# Substitutions in an antibody Fv modelled against XerC

The target is the core-binding domain of tyrosine recombinase XerC from Neisseria meningitidis serogroup B.

Target sequence: MGLDGLAAYLDAYLENIVREGKSEHTVAAYRRDLQELLALLEEMPSANPSNCTRGDFVQALRRLSGRGLGERTLARKLSSWRQYCVWLV

Starting Fv, numbered sequentially along each chain: VH: EVQLVQSGAEVKKPGSSVKVSCKASGGTFSGLDLSWVRQAPGQGLEWMGGIDSIYDTINYAQKFQGRVTITADESTSTAYMELSSLRSEDTAVYYCARISTDVTGMLDSWGQGTLVTVSS VL: NFMLTQPHSVSESPGKTVTISCTRSSGKIKYIDVYWYQQRPGSAPTTVIYRNKNRPSGVPDRFSGSIDSSSNSASLTISGLKTEDEADYYCQSYDYIQEEFVFGGGTKLTVL

Computed backbone of the complex, before any changes:
Amino acid sequence: MGLDGLAAYLDAYLENIVREGKSEHTVAAYRRDLQELLALLEEMPSANPSNCTRGDFVQALRRLSGRGLGERTLARKLSSWRQYCVWLV
Amino acid sequence: EVQLVQSGAEVKKPGSSVKVSCKASGGTFSGLDLSWVRQAPGQGLEWMGGIDSIYDTINYAQKFQGRVTITADESTSTAYMELSSLRSEDTAVYYCARISTDVTGMLDSWGQGTLVTVSS
Amino acid sequence: NFMLTQPHSVSESPGKTVTISCTRSSGKIKYIDVYWYQQRPGSAPTTVIYRNKNRPSGVPDRFSGSIDSSSNSASLTISGLKTEDEADYYCQSYDYIQEEFVFGGGTKLTVL
């Protein structure tokens, strides 16, 4: 599953999260986190996003850490990415 | 439905500053997640900057960095955009628009616009 | 940083169908969400399409959105054109790397 696969299932995943009772604000935050991940991975052609590996997330997180984001924000982003990859498998 | 009401039209001299307000009322909103977009006469929409409570950021378009300041007062549900060092090219209608909390990246409620005219 | 490019103008007769394109300059269109706004003369814009293909409540189903990977573009299609559809149309997305909203240049639709 390449970057195309990660992009293709995003809507279905978020619809599932809505059905699990997540608030609209939470779903909106997840969509933004996952769209941001897609943007970061698109700029990293050497990354292997098809396997949703820890290495892919670490590389994406390194790009974000230079923006001065708080630890809670980074933790939420990482959680969103991991939950999506678990759902895909 | 959230309604955005902006301050009235202003006439300014070159070199001065303008501060436009945008008050949110009605409906639900999330901490005044707002964008500021301007439109010069006969021209397209130009994003200036905005507040994003999901990421806890205030972002500015590179073109306006250093001249624009965006603030918000959550107690009055009012956002402000201040543009400094005004030039005749800054003559435009200035809009505030709400970033949807339900659909990220959507500007789903627009204020009525504030005409700022910069003339000597 | 990417740009969204639209034709400057399009025209078509009442009852016909028009398509307005929105081409992404760098990166792939399928990896972003595209929004479409209608702006009638003298009015603020209103949303007609969100996230590529979805209509807000109150927008007629003759408005539709689509993505074409081969041309790297989004499209707004308006069928059964009415004279009240005469307006400027803007596509918009968000650049997560630059942290900026990106608008297309706008397309003037004339209904003749």

All structures here are predicted, and every binding outcome is inferred from them rather than measured.

## VH T101→Y/D102→E

The CDR-H3 mutant VH T101→Y/D102→E is predicted to be neutral, so the starting design remains the running best. The threonine grazes target A28, and the larger tyrosine only skims E24 and A28. Glutamate, like the aspartate it replaces, leaves a negative charge beside target E24.

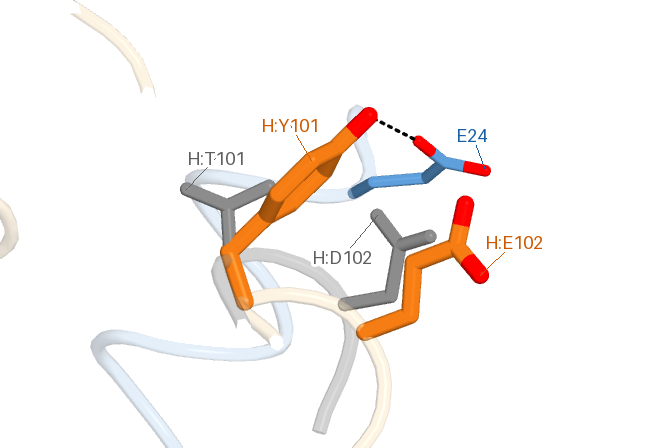
VH T101→Y/D102→E near target E24, with old side chains gray, new ones orange and target residues blue. In every panel, a dashed line is a polar contact in that particular model; the discussion ignores those that don't recur across predictions.

## VL K30→R

VL K30→R in CDR-L1 leaves predicted affinity about the same and is not kept. Lysine packs against target D4 and forms a salt bridge with it. Arginine retains only the bridge, suggesting that the packing adds little.

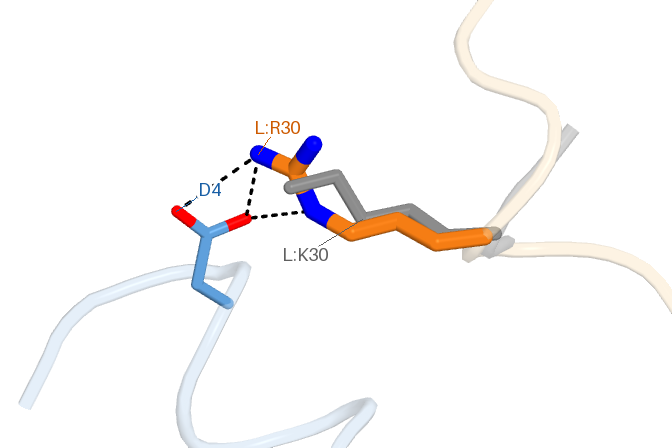
VL K30→R beside target D4.

## VL Y31→G

With VL Y31→G, predicted affinity is far lower, and the mutant is discarded. This CDR-L1 tyrosine lies against target L3, D4, A7 and E42 and hydrogen-bonds to D4, whereas glycine makes no lasting contact. Salt bridges from VL R24 to target E42 and VL K30 to target D4 also disappear. Gains elsewhere apparently cannot replace a ring that spans neighboring helices.

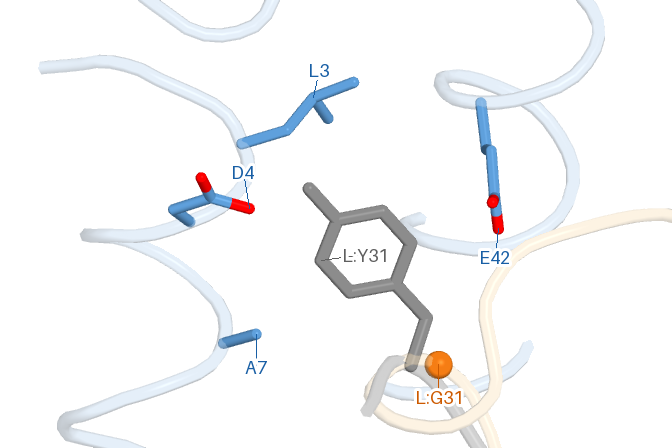
VL Y31→G with target L3, D4, A7 and E42.

## VH T101→I

VH T101→I comes out level in the prediction, so threonine stays. Isoleucine trades a glancing contact with target A28 for packing against R32, but this added contact brings no evident benefit.

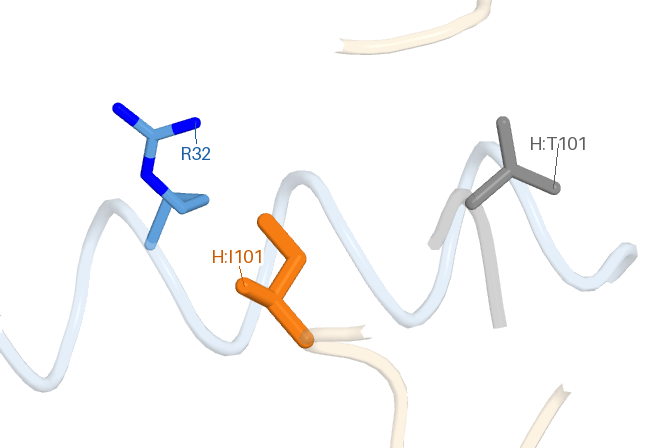
VH T101→I near target R32, with the old binder superimposed on the new pose.

## VL K28→R

The CDR-L1 substitution VL K28→R is computed to be favorable and gives a new running best. Arginine preserves the backbone hydrogen bond to target E42 and also rests against P49, in a loop. VL Y31 gains packing with target L38, while VL E99 loses its packing with target R67. Since the charge is unchanged, arginine's reach and broad guanidinium group may explain the gain.

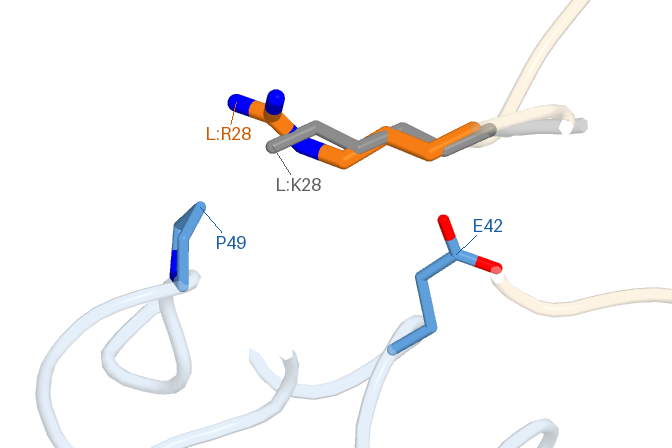
VL K28→R with target E42 and P49.

## VL Y31→K

VL Y31→K comes out far behind in the prediction and is dropped. The tyrosine covers target L3, D4, A7, L38 and E42, but the mutant cannot be placed reliably, so the lysine's contacts are unknown. A flexible, positive side chain seems a poor replacement for the ring, even with acidic residues nearby.

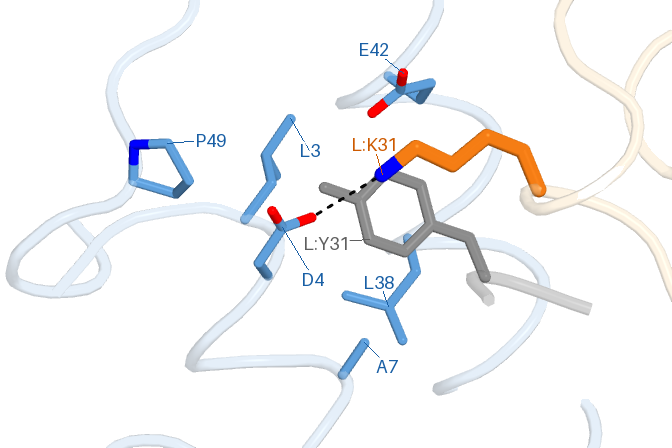
VL Y31→K with target L3, D4, A7, L38, E42 and P49.

## VL I32→M/E99→Y

Together, VL I32→M/E99→Y are predicted to be beneficial, and both enter the running best. In CDR-L1, isoleucine has no persistent contact, while the longer, unbranched methionine reaches target Q35, L38 and A39. In CDR-L3, glutamate sits near the like charge of target E36. Tyrosine removes that pairing, hydrogen-bonds to E36 and packs against E36 and R67. VL R28 also replaces VL R24 as the salt-bridge partner of target E42. Either substitution could account for the improvement.

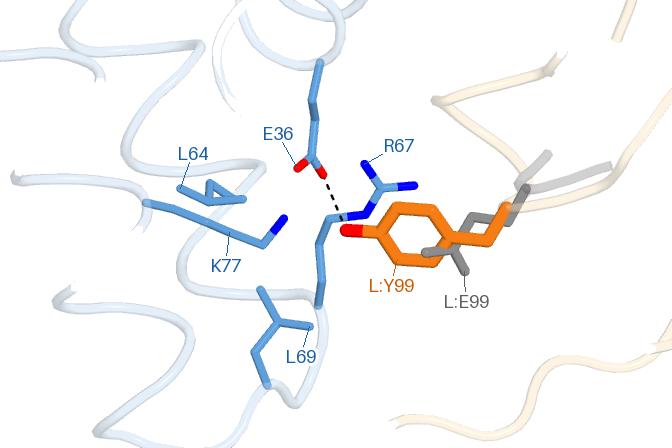
VL E99→Y among target E36, L64, R67, L69 and K77.

## VH Y55→D/VL Y31→M/VL D33→S

The mutant VH Y55→D/VL Y31→M/VL D33→S is computed to be unfavorable and is set aside. In CDR-H2, aspartate exchanges the tyrosine's hydrogen bonds and most of its packing for salt bridges to target R67, R76 and K77, while lying near acidic D33 and E36. VL M31 still touches target L3, A7 and E42 but loses the packing and hydrogen bond with D4. VL S33 keeps a hydrogen bond to target Q35 but cannot form the salt bridge to R31. This mutant alone cannot show which change is costly.

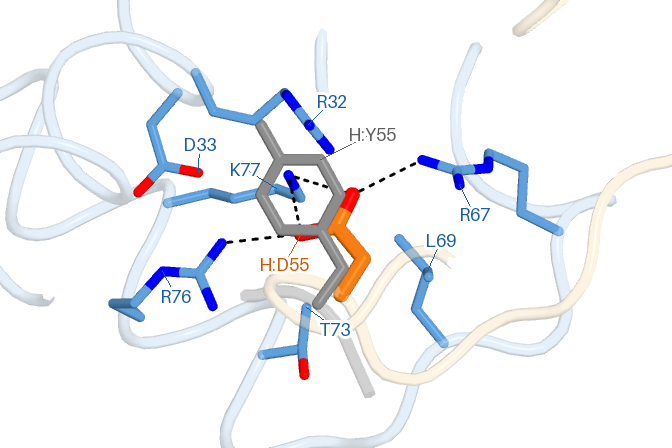
VH Y55→D among target R32, D33, R67, T73, R76 and K77.

## VH D33→E

Predicted affinity hardly moves with VH D33→E in CDR-H1, and the running best stands. Aspartate brushes target R32 and glutamate brushes H25, so the longer acid finds no firm partner either.

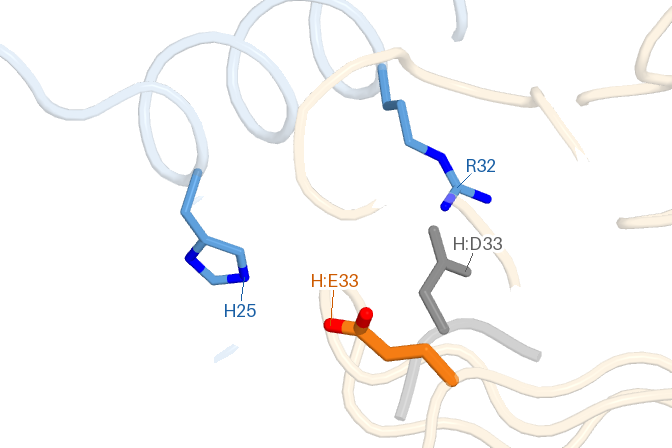
VH D33→E with target H25 and R32.

## VH Y55→D/D102→N/G105→F

VH Y55→D/D102→N/G105→F comes out ahead in the prediction and becomes the running best. Where tyrosine lay against target R32, T73, R76 and K77, VH D55 forms salt bridges to the basic residues and a backbone hydrogen bond to T73, though target D33 and E36 are close. In CDR-H3, VH N102 replaces an acid that only grazed target A28, and its neutral amide packs and hydrogen-bonds with E24. VH F105 lays a ring against target R32, where glycine offered nothing.

VH Y55→D has now appeared in both a losing and a winning mutant. The accompanying substitutions evidently matter, and its own contribution is unresolved.

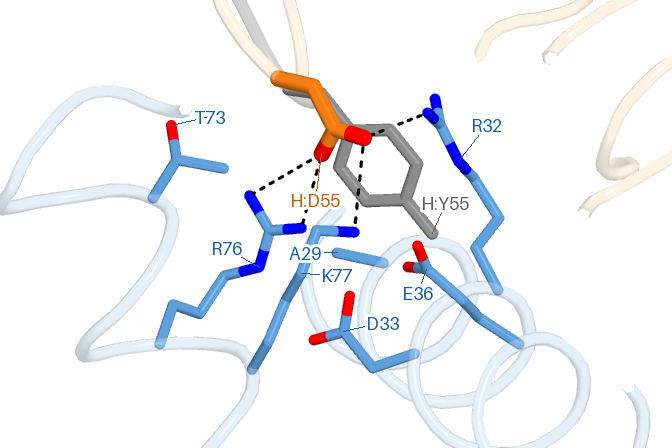
VH Y55→D among target R32, D33, E36, T73, R76 and K77.

## VH D56→K/F105→Y

VH D56→K/F105→Y is computed to be neutral and is not adopted. Lysine gives up the CDR-H2 salt bridge to target R72, while tyrosine maintains the ring contact with R32 and adds a hydrogen bond to it. The effects may cancel, or both may be small.

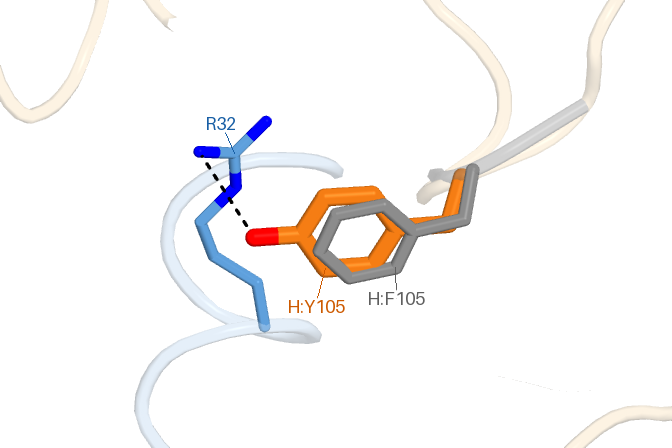
VH F105→Y beside target R32.

## VH G31→V/VL M32→F/VL F101→Y

The prediction places VH G31→V/VL M32→F/VL F101→Y about even with the running best, which is retained. VH 31 and VL 101 make no sustained target contact before or after. VL F32 covers target Q35, L38 and A39 as methionine does, suggesting room for either hydrophobic shape. VL Y99 loses its hold on target E36, and VL I97 its backbone hydrogen bond to target R67, without a clear net cost.

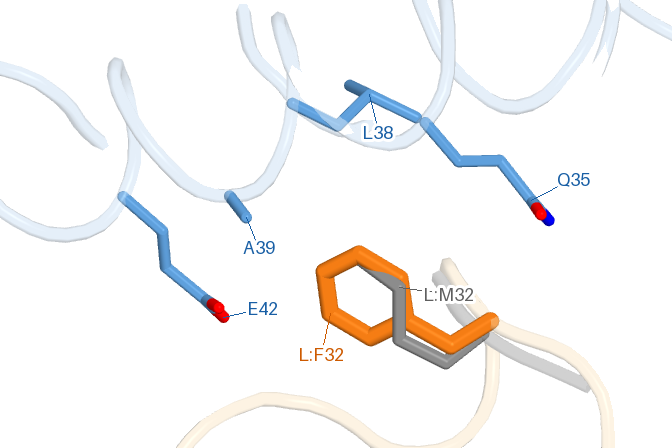
VL M32→F with target Q35, L38, A39 and E42.

## VH T101→N

VH T101→N is predicted to be neutral and is not carried forward. Threonine skims target H25 and A28, and asparagine adds only a faint contact with E24. Aromatic, aliphatic and polar replacements have all made little difference here, as expected of a peripheral position.

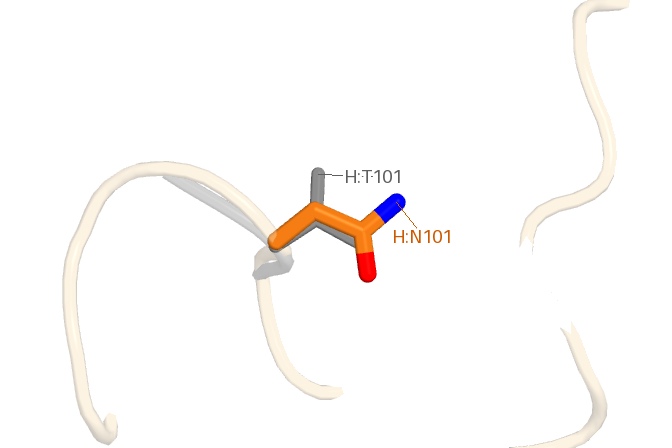
VH T101→N, with no target residue near enough to be drawn.

## VL R28→N/D33→A

Predicted affinity is much lower for VL R28→N/D33→A, which is rejected. Asparagine keeps the backbone hydrogen bond to target E42 but loses the salt bridge to it and the packing against P49. Alanine forfeits the salt bridge to target R31 and the hydrogen bond to Q35. Neighboring VL Y31 and VL M32 also lose contacts, so the charged residues may help seat the whole loop, although their separate shares are unknown.

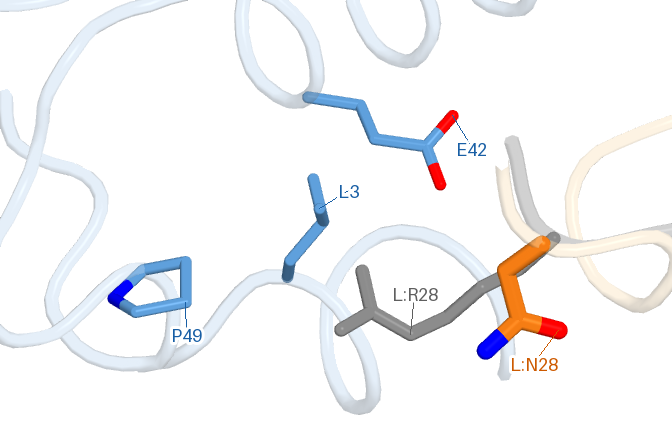
VL R28→N with target L3, E42 and P49.

## VH T104→S

VH T104→S in CDR-H3 makes essentially no difference to predicted affinity, and threonine stays. Both residues hydrogen-bond to the backbone of target A28 and lie against R32, so the threonine's methyl group appears dispensable.

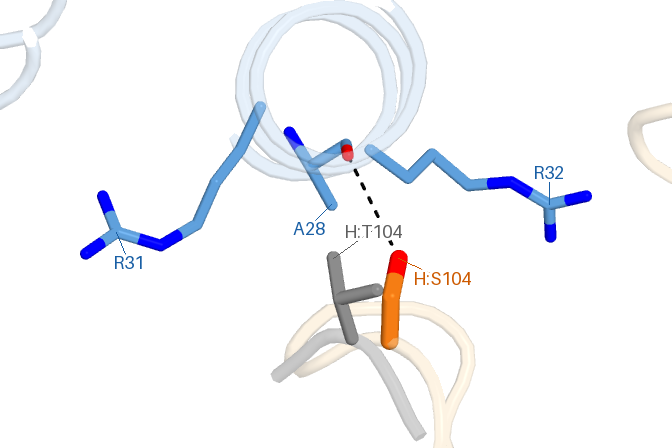
VH T104→S with target A28, R31 and R32.

## VH D56→Y/VL Y99→K

VH D56→Y/VL Y99→K comes out roughly level in the prediction and is not kept. VH Y56 loses the salt bridge to target R72 and merely brushes T73. VL K99 gives up the tyrosine's hydrogen bonds to target E36 and R67, and stays against R67 despite their like charges. The contacts suggest a penalty and do not explain the neutral result.

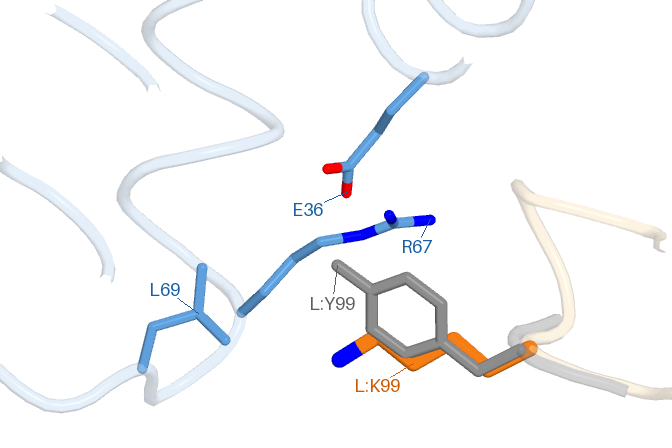
VL Y99→K with target E36, R67 and L69.

## What the target wants from a binder

The best design overall carries VH Y55→D/D102→N/G105→F and VL K28→R/I32→M/E99→Y. Its interface is modelled with confidence, and its predicted affinity is far higher than that of the starting Fv.

Final sequence: VH: EVQLVQSGAEVKKPGSSVKVSCKASGGTFSGLDLSWVRQAPGQGLEWMGGIDSIDDTINYAQKFQGRVTITADESTSTAYMELSSLRSEDTAVYYCARISTNVTFMLDSWGQGTLVTVSS VL: NFMLTQPHSVSESPGKTVTISCTRSSGRIKYMDVYWYQQRPGSAPTTVIYRNKNRPSGVPDRFSGSIDSSSNSASLTISGLKTEDEADYYCQSYDYIQYEFVFGGGTKLTVL

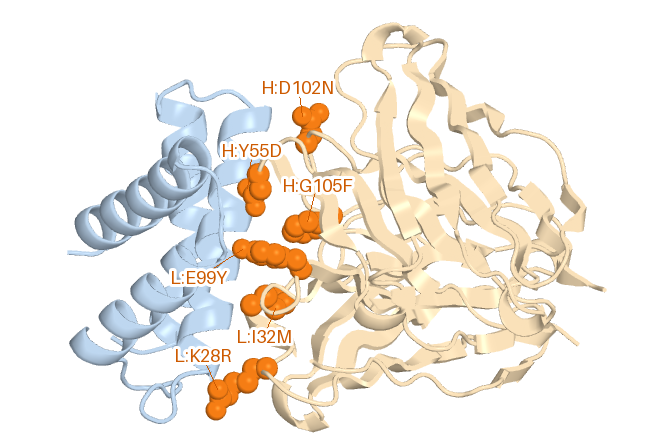
The final complex, with the target pale blue, the binder pale orange and side chains that differ from the start as orange spheres.

The predictions depend most clearly on CDR-L1. They favor tyrosine at VL 31, against target L3, D4, A7 and E42, and arginine at VL 28, beside target E42 and P49. Evidence from combined substitutions also supports aspartate at VL 33, paired with target R31, and a large hydrophobic residue at VL 32, over target Q35, L38 and A39.

In VH, the predictions favor a combination: an acid at 55 facing target R32, R76 and K77, a neutral amide at 102 beside target E24, and an aromatic ring at 105 against target R32. In CDR-L3, VL Y96 and VL I97 line the target helix from R32 to E43 but are untested, while VL Y99 fits between target E36 and R67 without appearing essential. VH 33, 56, 101 and 104 and VL 30 tolerate the replacements tried but offer no predicted gain.

Above all, the predictions argue against replacing the ring of VL Y31 with a tiny or flexible residue, and against removing the charges of VL R28 and VL D33 together.